# Nanobody substitutions against a PadR family regulator

An isoleucine on one helix of the target sat between the framework and CDR3 of the starting nanobody, with a methionine, a leucine and two tyrosines extending the nonpolar surface around it. The target was a PadR family transcriptional regulator from unclassified Candidatus Micrarchaeota, possibly a single domain of it. All structures and outcomes here were computed, and no affinity was measured.

Target sequence: MKAQESKALRRLKESLTTGNLWLSILTLLKKRDCYAYEISPLIKKQFGFEMNLIMGYLVLYKMEADGLISSYHMERKKYYKIIPFGKKQLENGKKLLTSTAARFG

Starting nanobody (the binder): QVQLQESGGGLVQAGGSLRLSCAASGSISSIEAVGWYRQAPGKLRELVAAIHRSGFTMYADSVKGRFTISRDNAKNTVYLQMNSLKAEDTAVYYCNAYVYRDGESYDYWGQGTQVTVSS

Here is the predicted structure of the unmutated complex.
Amino acid sequence: MKAQESKALRRLKESLTTGNLWLSILTLLKKRDCYAYEISPLIKKQFGFEMNLIMGYLVLYKMEADGLISSYHMERKKYYKIIPFGKKQLENGKKLLTSTAARFG
Amino acid sequence: QVQLQESGGGLVQAGGSLRLSCAASGSISSIEAVGWYRQAPGKLRELVAAIHRSGFTMYADSVKGRFTISRDNAKNTVYLQMNSLKAEDTAVYYCNAYVYRDGESYDYWGQGTQVTVSS
């Protein structure tokens, strides 16, 4: 039952999911370019959590401003594409998570 | 338990301006973000602009440079200033408040306000 989850563990899960959407979004975009409306259902399918639509757009906007992704229009849809700096940041984030988890034994 | 009331819509000539208001009441301390959506007849609803509780904003490409979203915390109201209006901006505009609390997500919607841009 989910009711047995501690507040501390819930905060960790939130930090790894909704609190750092860029990790999940970059992982999706590493596989293929996506348009905005398909990202939320893809996150649910692959990562098992709900991405709010407003928060998803806010994060995409910030990720583009930070140089992690680019966008283009095709067939009246705006597609997002991971670019080299974004790929590097995703790999660095994965290494950080892996090394951090290893330190807990 | 968030209630949203939109206002400020109406008929305006192309090139004109309108300011939409979204007044929030109820359990508003948990609002993470407020967004303005619009829906024209026969079209899908689209996000136009949003503001996060931190103050960070975003805009759809179609309105960037013409619309400005802002927040007045004292009045618990989010505004959408719409300048240089075009016929393609004609739609019902909806305010949405996203609430995240204790692992649960909620969306609250206003009833919408009509914006009509005439040539």
């Amino acid at each position: 039952m989910k009711a047995q989850e501690s507040k501390a563990l819930r905060r960790l899960k939130e930090s790894l999911t909704t609190g750092n959407l860029w990790l999940s979004i970059l992982t999706l975009l590493k596989k293929r370019d996506c348009y905005a409306y398909e990202i939320s259902p893809l996150i649910k399918k692959q990562f098992g959590f709900e991405m709010n639509l407003i928060m998803g757009y806010l994060v995409l906007y910030k990720m583009e401003a930070d140089g992690l992704i680019s966008s283009y229009h095709m067939e009246r849809k705006k597609y997002y594409k991971i670019i080299p700096f974004g790929k590097k940041q995703l790999e660095n984030g994965k290494k950080l998570l892996t090394s951090t988890a290893a330190r807990f034994g | 338990q968030v209630q949203l009331q939109e206002s400020g819509g109406g008929l305006v000539q192309a090139g004109g301006s309108l300011r939409l208001s979204c007044a929030a009441s109820g359990s508003i301390s948990s609002i993470e973000a407020v967004g303005w959506y619009r829906q024209a007849p026969g079209k899908l609803r689209e996000l136009v602009a949003a503001i996060h509780r931190s103050g960070f904003t975003m805009y759809a490409d179609s309105v960037k440079g013409r619309f400005t979203i802002s927040r007045d915390n004292a009045k618990n109201t989010v505004y959408l200033q719409m300048n240089s209006l075009k016929a393609e901006d004609t739609a019902v505009y909806y305010c949405n408040a996203y609430v995240y609390r204790d692992g649960e997500s909620y969306d609250y919607w206003g009833q919408g306000t009509q914006v009509t841009v005439s040539s």

Numbering runs sequentially along each chain and follows no antibody scheme. That isoleucine was target I54, and its neighbours were M55, Y57, L58 and Y61. Each trial made substitutions in the current lead, initially the starting nanobody, and was compared with it.

Trial 1. D107N removed the charge from a CDR3 aspartate that hydrogen-bonded to target N52. The substitution was predicted to be harmless but brought no gain, and the lead stayed as it was. Asparagine kept the hydrogen bond, which suggested that this contact did not need a charge. Elsewhere, binder K43 came close to the like-charged target R76.

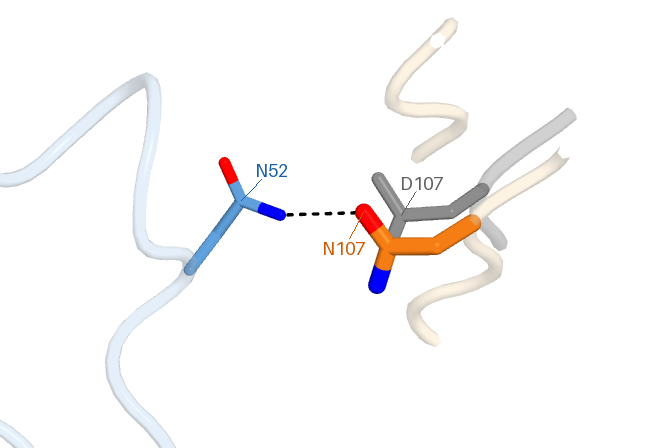
D107N beside target N52, with the old side chain in gray, the new one in orange and target residues in blue. Only one of the repeated predictions is pictured each time, with dashes for its possible hydrogen bonds; the text goes by what most predictions agree on, which may be fewer bonds.

Trial 2. A33I was combined with F56L. In CDR1, A33 had grazed target I54, M55 and L58, while F56 in CDR2 had rested against target Y61 and K62. Predicted binding was much weaker, and both were dropped. No reliable complex could be modelled. Isoleucine may have crowded the helix, although its effect could not be separated from that of losing the ring.

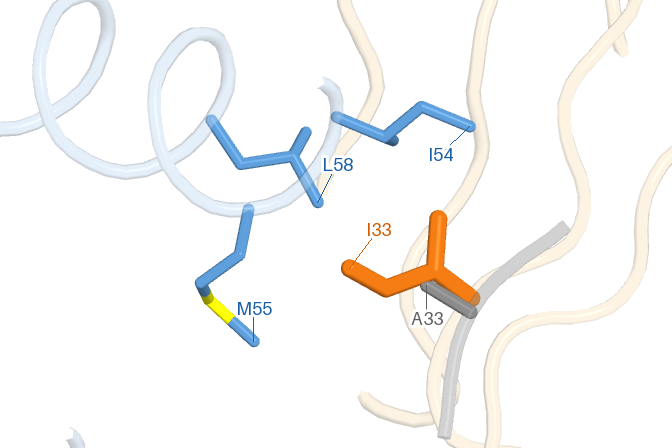
A33I with target I54, M55 and L58.

Trial 3. A33Q and F56P altered the same two positions, the alanine near target I54, M55 and L58 and the ring against target Y61 and K62. The pair was predicted to destabilize the complex severely and was discarded. The binder's placement was uncertain. A long polar group beside nonpolar residues and a proline constraining CDR2 were both plausible causes.

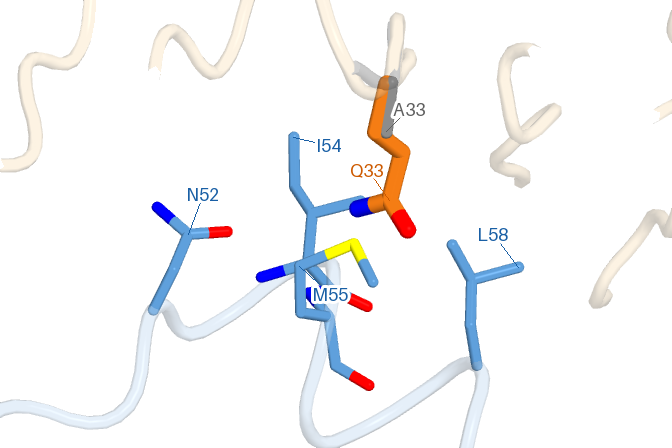
An overlay showing A33Q with target N52, I54, M55 and L58.

Trial 4. M58Y, Y59F and D107K were made together. Binder M58 had packed against target Y57, L58 and Y61, binder Y59 had lightly touched target Y61, and D107 had hydrogen-bonded to target N52. The set was predicted to stabilize the complex and became the current lead. Y58 kept the methionine's partners, F59 remained peripheral, and K107 only brushed target N52, so that hydrogen bond appeared dispensable. An aromatic ring may have suited the two target tyrosines, but no substitution could be credited individually.

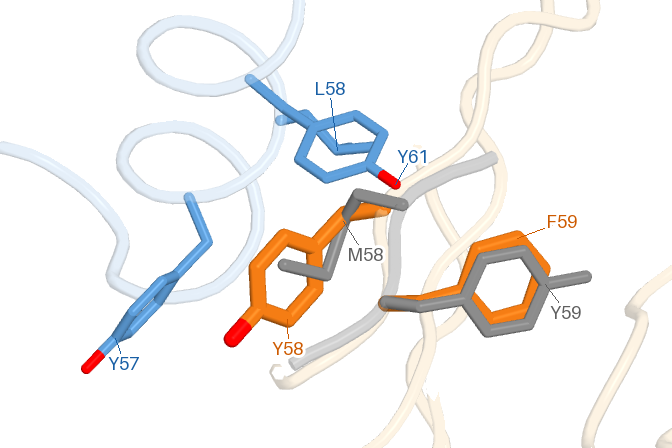
M58Y and Y59F with target Y57, L58 and Y61.

Trial 5. Y58R replaced the binder ring lying against target Y57, L58 and Y61. Predicted binding was weaker, so tyrosine stayed. Arginine still packed on both target tyrosines and hydrogen-bonded to the backbone of Y57, but it lost L58 and brought a positive charge near target K78. Contacts shifted elsewhere too, and binder D61 lost a hydrogen bond to target H73. Repulsion and poorer nonpolar packing probably outweighed the new contacts.

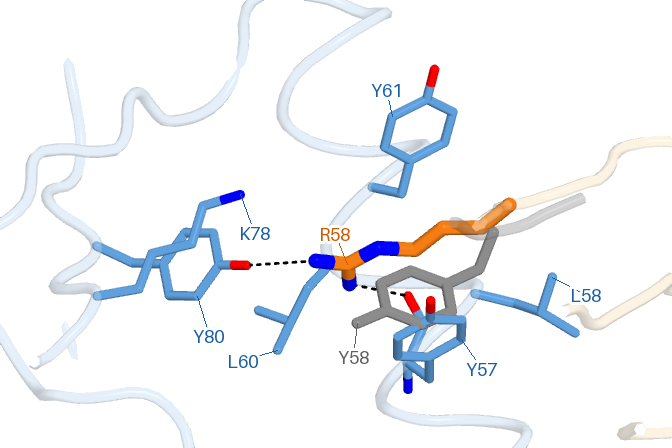
Y58R with target Y57, L58, Y61 and K78.

Trial 6. E32T changed a CDR1 glutamate that had no consistent contact with the target. It was predicted to be helpful and was carried into the current lead. Threonine made only a glancing contact with target M55, too little to explain the gain. A shorter, uncharged residue may simply have been easier to accommodate beside the nonpolar patch.

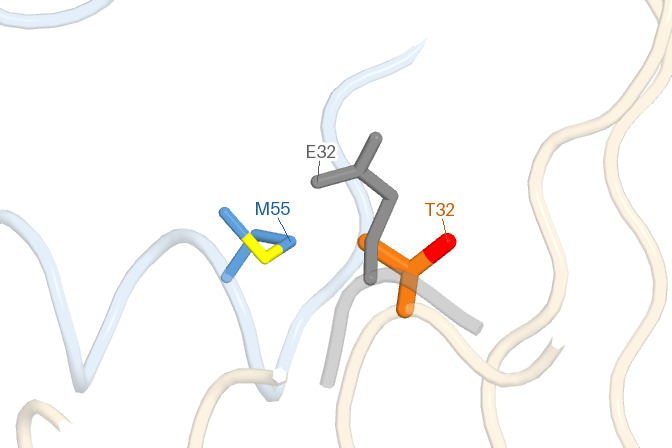
E32T with target M55.

Trial 7. G35K was paired with Y98E. Binder G35 had just reached target I54, and Y98 in CDR3 had packed against target N52 and M55. The pair was predicted to be very harmful and was not kept. The modelling gave no dependable pose. Both substitutions placed charges by a largely nonpolar surface, where shedding water would probably have been costly.

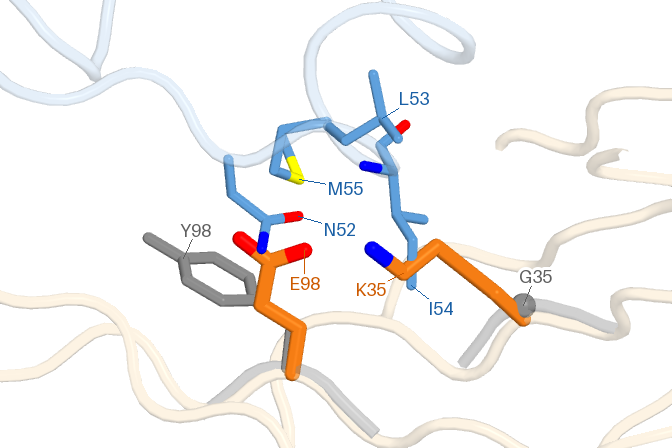
An overlay showing Y98E and G35K with target N52, L53, I54 and M55.

Trial 8. G35P and A50G changed two small binder residues, the first barely in contact with target I54 and the second packed against target L58. Predicted binding fell sharply, leaving the lead unchanged. No convincing arrangement of the chains emerged. Proline may have distorted the strand at position 35, while glycine removed the methyl group that had met target L58.

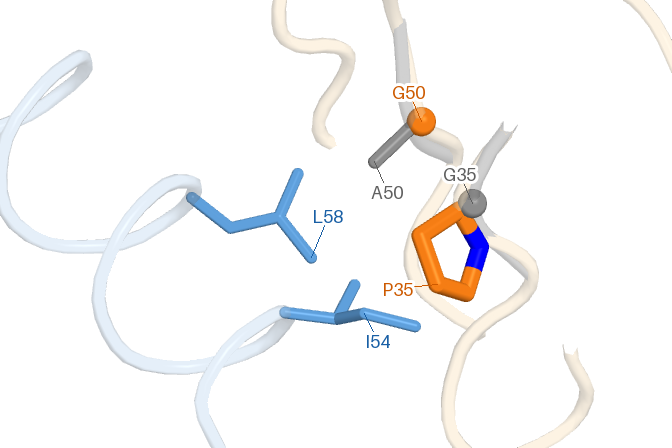
G35P and A50G with target I54 and L58.

Trial 9. G35L came with Y58Q, replacing the glycine near target I54 and the ring against target Y57, L58 and Y61. Together they were predicted to destabilize the complex greatly, and neither was retained. The binder adopted a different pose, in which L35 grazed target I54 and L58, and Q58 packed on target I54 and Y57 and hydrogen-bonded to the backbone of target L53. Added bulk at 35 or the missing ring at 58 could have displaced it.

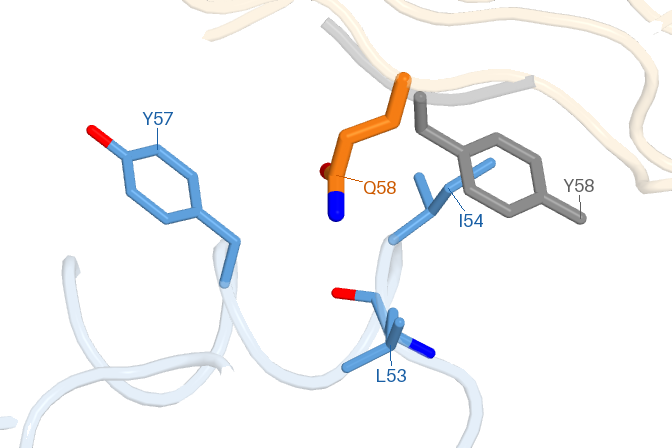
An overlay showing Y58Q with target L53, I54 and Y57.

Trial 10. Y98R exchanged the CDR3 ring that covered target N52 and M55 for a flexible, charged side chain. This substitution alone made predicted binding far weaker and was rejected. With no trustworthy pose, new contacts could not be assigned. The result suggested that arginine could not reproduce the tyrosine's fit against the methionine.

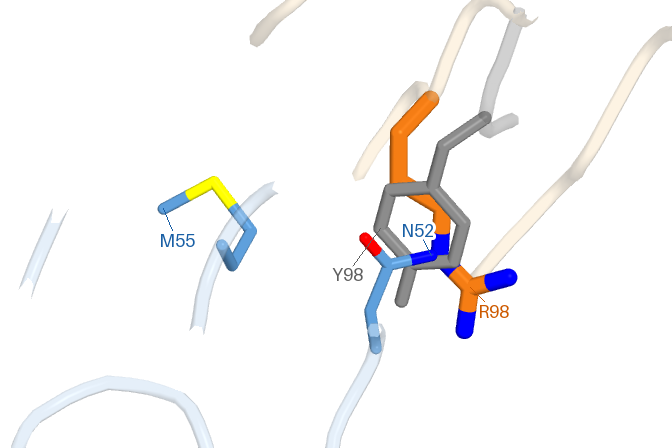
Y98R with target N52 and M55.

Trial 11. A33E and H52D introduced two acids. Binder A33 had skimmed target I54, M55 and L58, and binder H52 had packed on target M55. The combination was predicted to be strongly harmful and was set aside. E33 hydrogen-bonded to target N52 and packed on I54 and M55, while D52 formed a salt bridge with target K62. However, binder Y98 shifted from target M55 to I54, and binder Y100 lost its hydrogen bond and packing with target E14. The new polar pairs apparently did not repay the disturbance to CDR3.

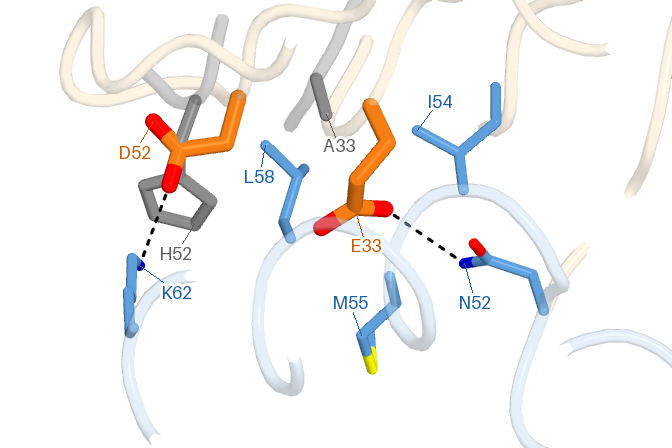
A33E and H52D with target N52, I54, M55, L58 and K62.

Trial 12. T32S and G103Y changed two lightly engaged binder positions, near target M55 and E14 respectively. Predicted binding was far weaker, and the lead kept both of its residues. Serine made no lasting contact. Y103 packed against target K13, but binder Y100 lost its hydrogen bond to target E14. Replacing glycine may have reshaped CDR3, though the serine could also have contributed.

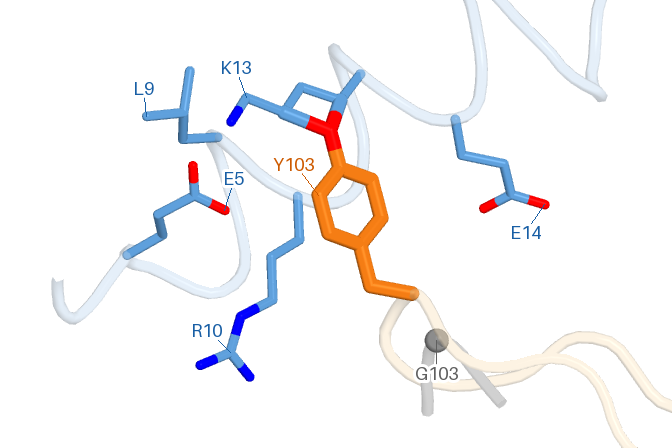
G103Y with target R10, K13 and E14.

Trial 13. F56N and T57L altered adjacent CDR2 residues. In the current lead, F56 packed on target L58, and T57 lay at the fringe of target L58 and Y61. The pair was predicted to be helpful and became the current lead. N56 only brushed target L58 and K62, and L57 kept the threonine's faint contacts. These contacts did not explain the improvement, but the ring at 56 was evidently replaceable.

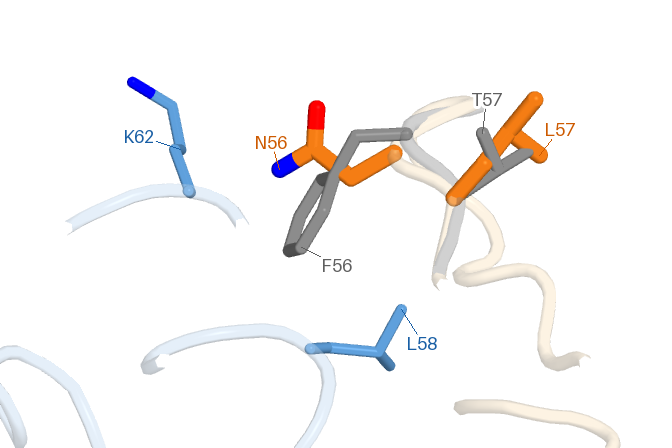
F56N and T57L with target L58 and K62.

Trial 14. Y58L and Y98W replaced two binder tyrosines, one against target Y57, L58 and Y61 and the other against target N52 and M55. A large destabilization of the complex was predicted, so both tyrosines remained. Tryptophan kept the same partners, but the leucine traded target Y61 for I54. Binder A33 and A50 gained packing on target I54, while binder Y37, A50 and H52 lost it on target I54, L58 and M55 respectively. This rearrangement suggested that shape mattered as well as hydrophobicity.

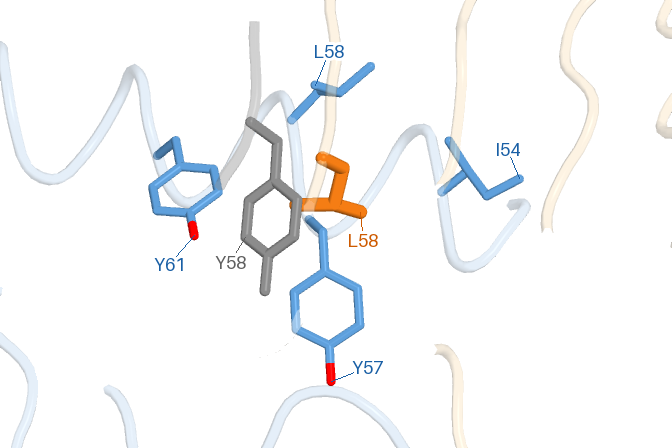
Y58L with target I54, Y57, L58 and Y61.

Trial 15. Y98P put proline in place of the binder ring on target N52 and M55. It was predicted to be very harmful and was dropped. Proline packed only on target N52. Binder N96 also lost target I54, and binder Y100 came away from target E14. The tyrosine therefore seemed both to cover the methionine and to help position the rest of CDR3.

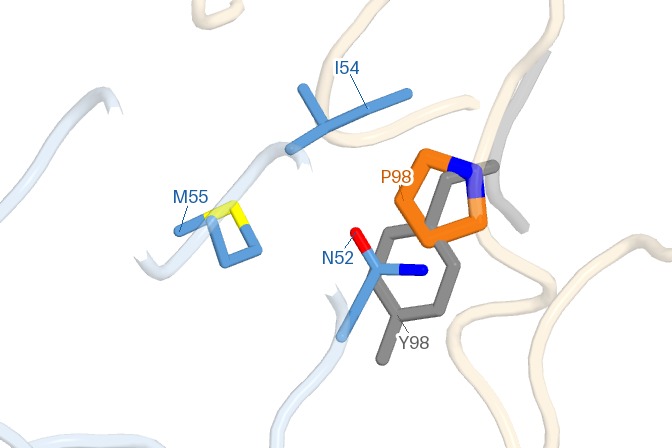
Y98P with target N52, I54 and M55.

Trial 16. F59W, N96Q and K107R each enlarged a binder side chain. F59 had grazed target Y61, N96 had packed on target I54, and K107 had grazed target N52. Predicted binding was weaker, and the set was not adopted. W59 now packed on target Y61, while Q96 and R107 kept their predecessors' contacts. Binder K64 gained a hydrogen bond to target Y61, as did the backbone of binder G103 to target E14. The added contacts left the decline unexplained.

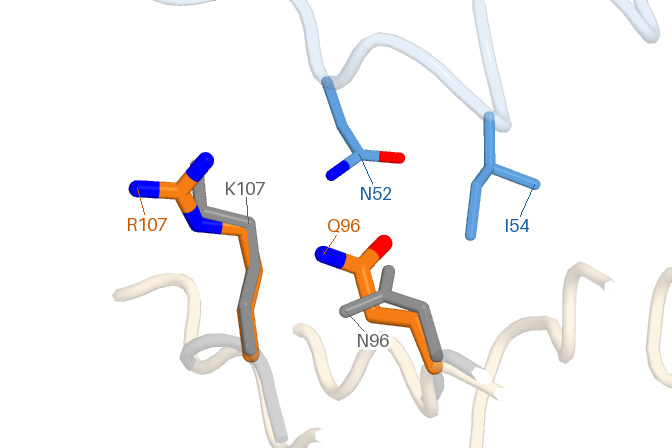
N96Q and K107R with target N52 and I54.

Trial 17. A50I, L57I and Y98F were combined. Binder A50 had packed on target L58, binder L57 had skimmed target L58 and Y61, and Y98 had covered target N52 and M55. The three were predicted to destabilize the complex severely and were discarded. No pose could be assigned with confidence. Isoleucine may have been too large for the alanine's space, so the trial did not establish whether Y98 needed its hydroxyl.

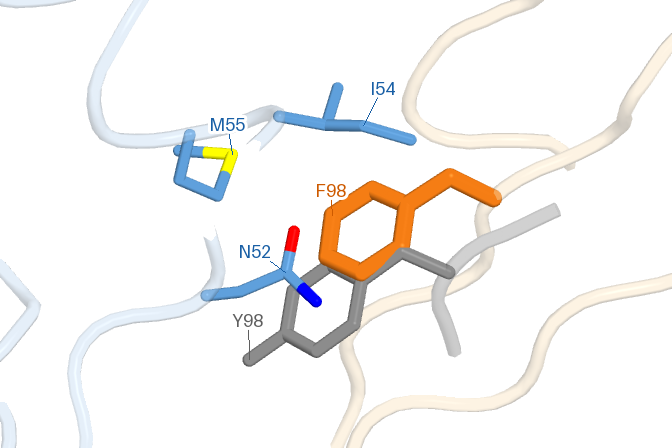
Y98F with target N52, I54 and M55.

Trial 18. A33V and Y98Q changed the alanine bordering target I54, M55 and L58 and the ring on target N52 and M55. The lead was retained, because predicted binding was much weaker. V33 packed on target I54 and L58, and Q98 hydrogen-bonded to target N52. Binder Y100 left target E14 for N52 and M55, and binder N96 lost target I54. Y100 seemed to be filling the vacated ring's place at the expense of its own contact.

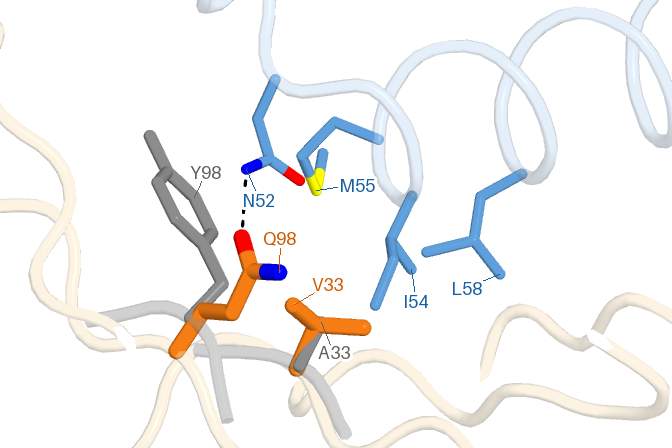
A33V and Y98Q with target N52, I54, M55 and L58.

Trial 19. L57I, Y58K and F59W changed three consecutive CDR2 residues. The central tyrosine had packed on target Y57, L58 and Y61, with L57 lightly touching the last two and F59 only the last. The set was predicted to be highly harmful and was rejected. The binder had no well-defined placement. A positive charge replacing the ring was a plausible cause, as with Y58R, but the flanking substitutions could have shared responsibility.

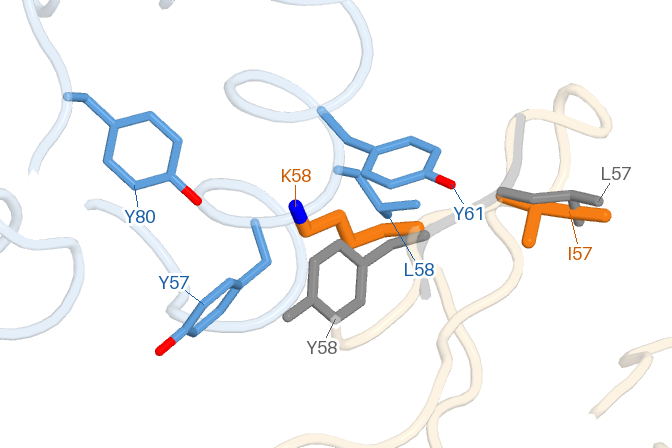
An overlay showing Y58K and L57I with target Y57, L58 and Y61.

The best design overall came from trial 13 and carried E32T, F56N, T57L, M58Y, Y59F and D107K. Its interface was modelled with confidence, and its predicted binding was far stronger than that of the starting nanobody.

Final sequence: QVQLQESGGGLVQAGGSLRLSCAASGSISSITAVGWYRQAPGKLRELVAAIHRSGNLYFADSVKGRFTISRDNAKNTVYLQMNSLKAEDTAVYYCNAYVYRDGESYKYWGQGTQVTVSS

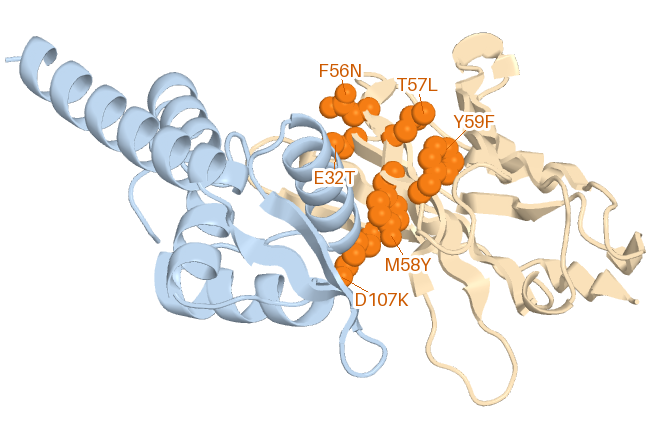
The final complex, with the target in pale blue, the binder in pale orange and side chains that differ from the start as orange spheres.

Against this target, the predictions favored close, uncharged coverage of the helix from L53 to Y61. Tyrosine was preferred at binder 58, against target Y57, L58 and Y61, and at binder 98, against target N52 and M55. Binder Y37, L47 and N96 enclosed target I54, while binder A50 and H52 met target L58, with H52 also covering M55.

Polar contacts lay around this core. Binder Y100 hydrogen-bonded to target E14, and every variant seen to lose that bond had much weaker predicted binding. Binder D61 paired with target H73 and K78, and the backbone of binder R45 hydrogen-bonded to target Y37. Gains came with threonine at binder 32 and with combined changes at 56 and 57 and at 58, 59 and 107.

The predictions favored keeping binder A33, G35 and A50 small, although these were only ever changed alongside other positions. They disfavored a positive charge at binder 58 or 98, proline at 98, and new hydrogen bonds or salt bridges gained at the cost of the existing packing.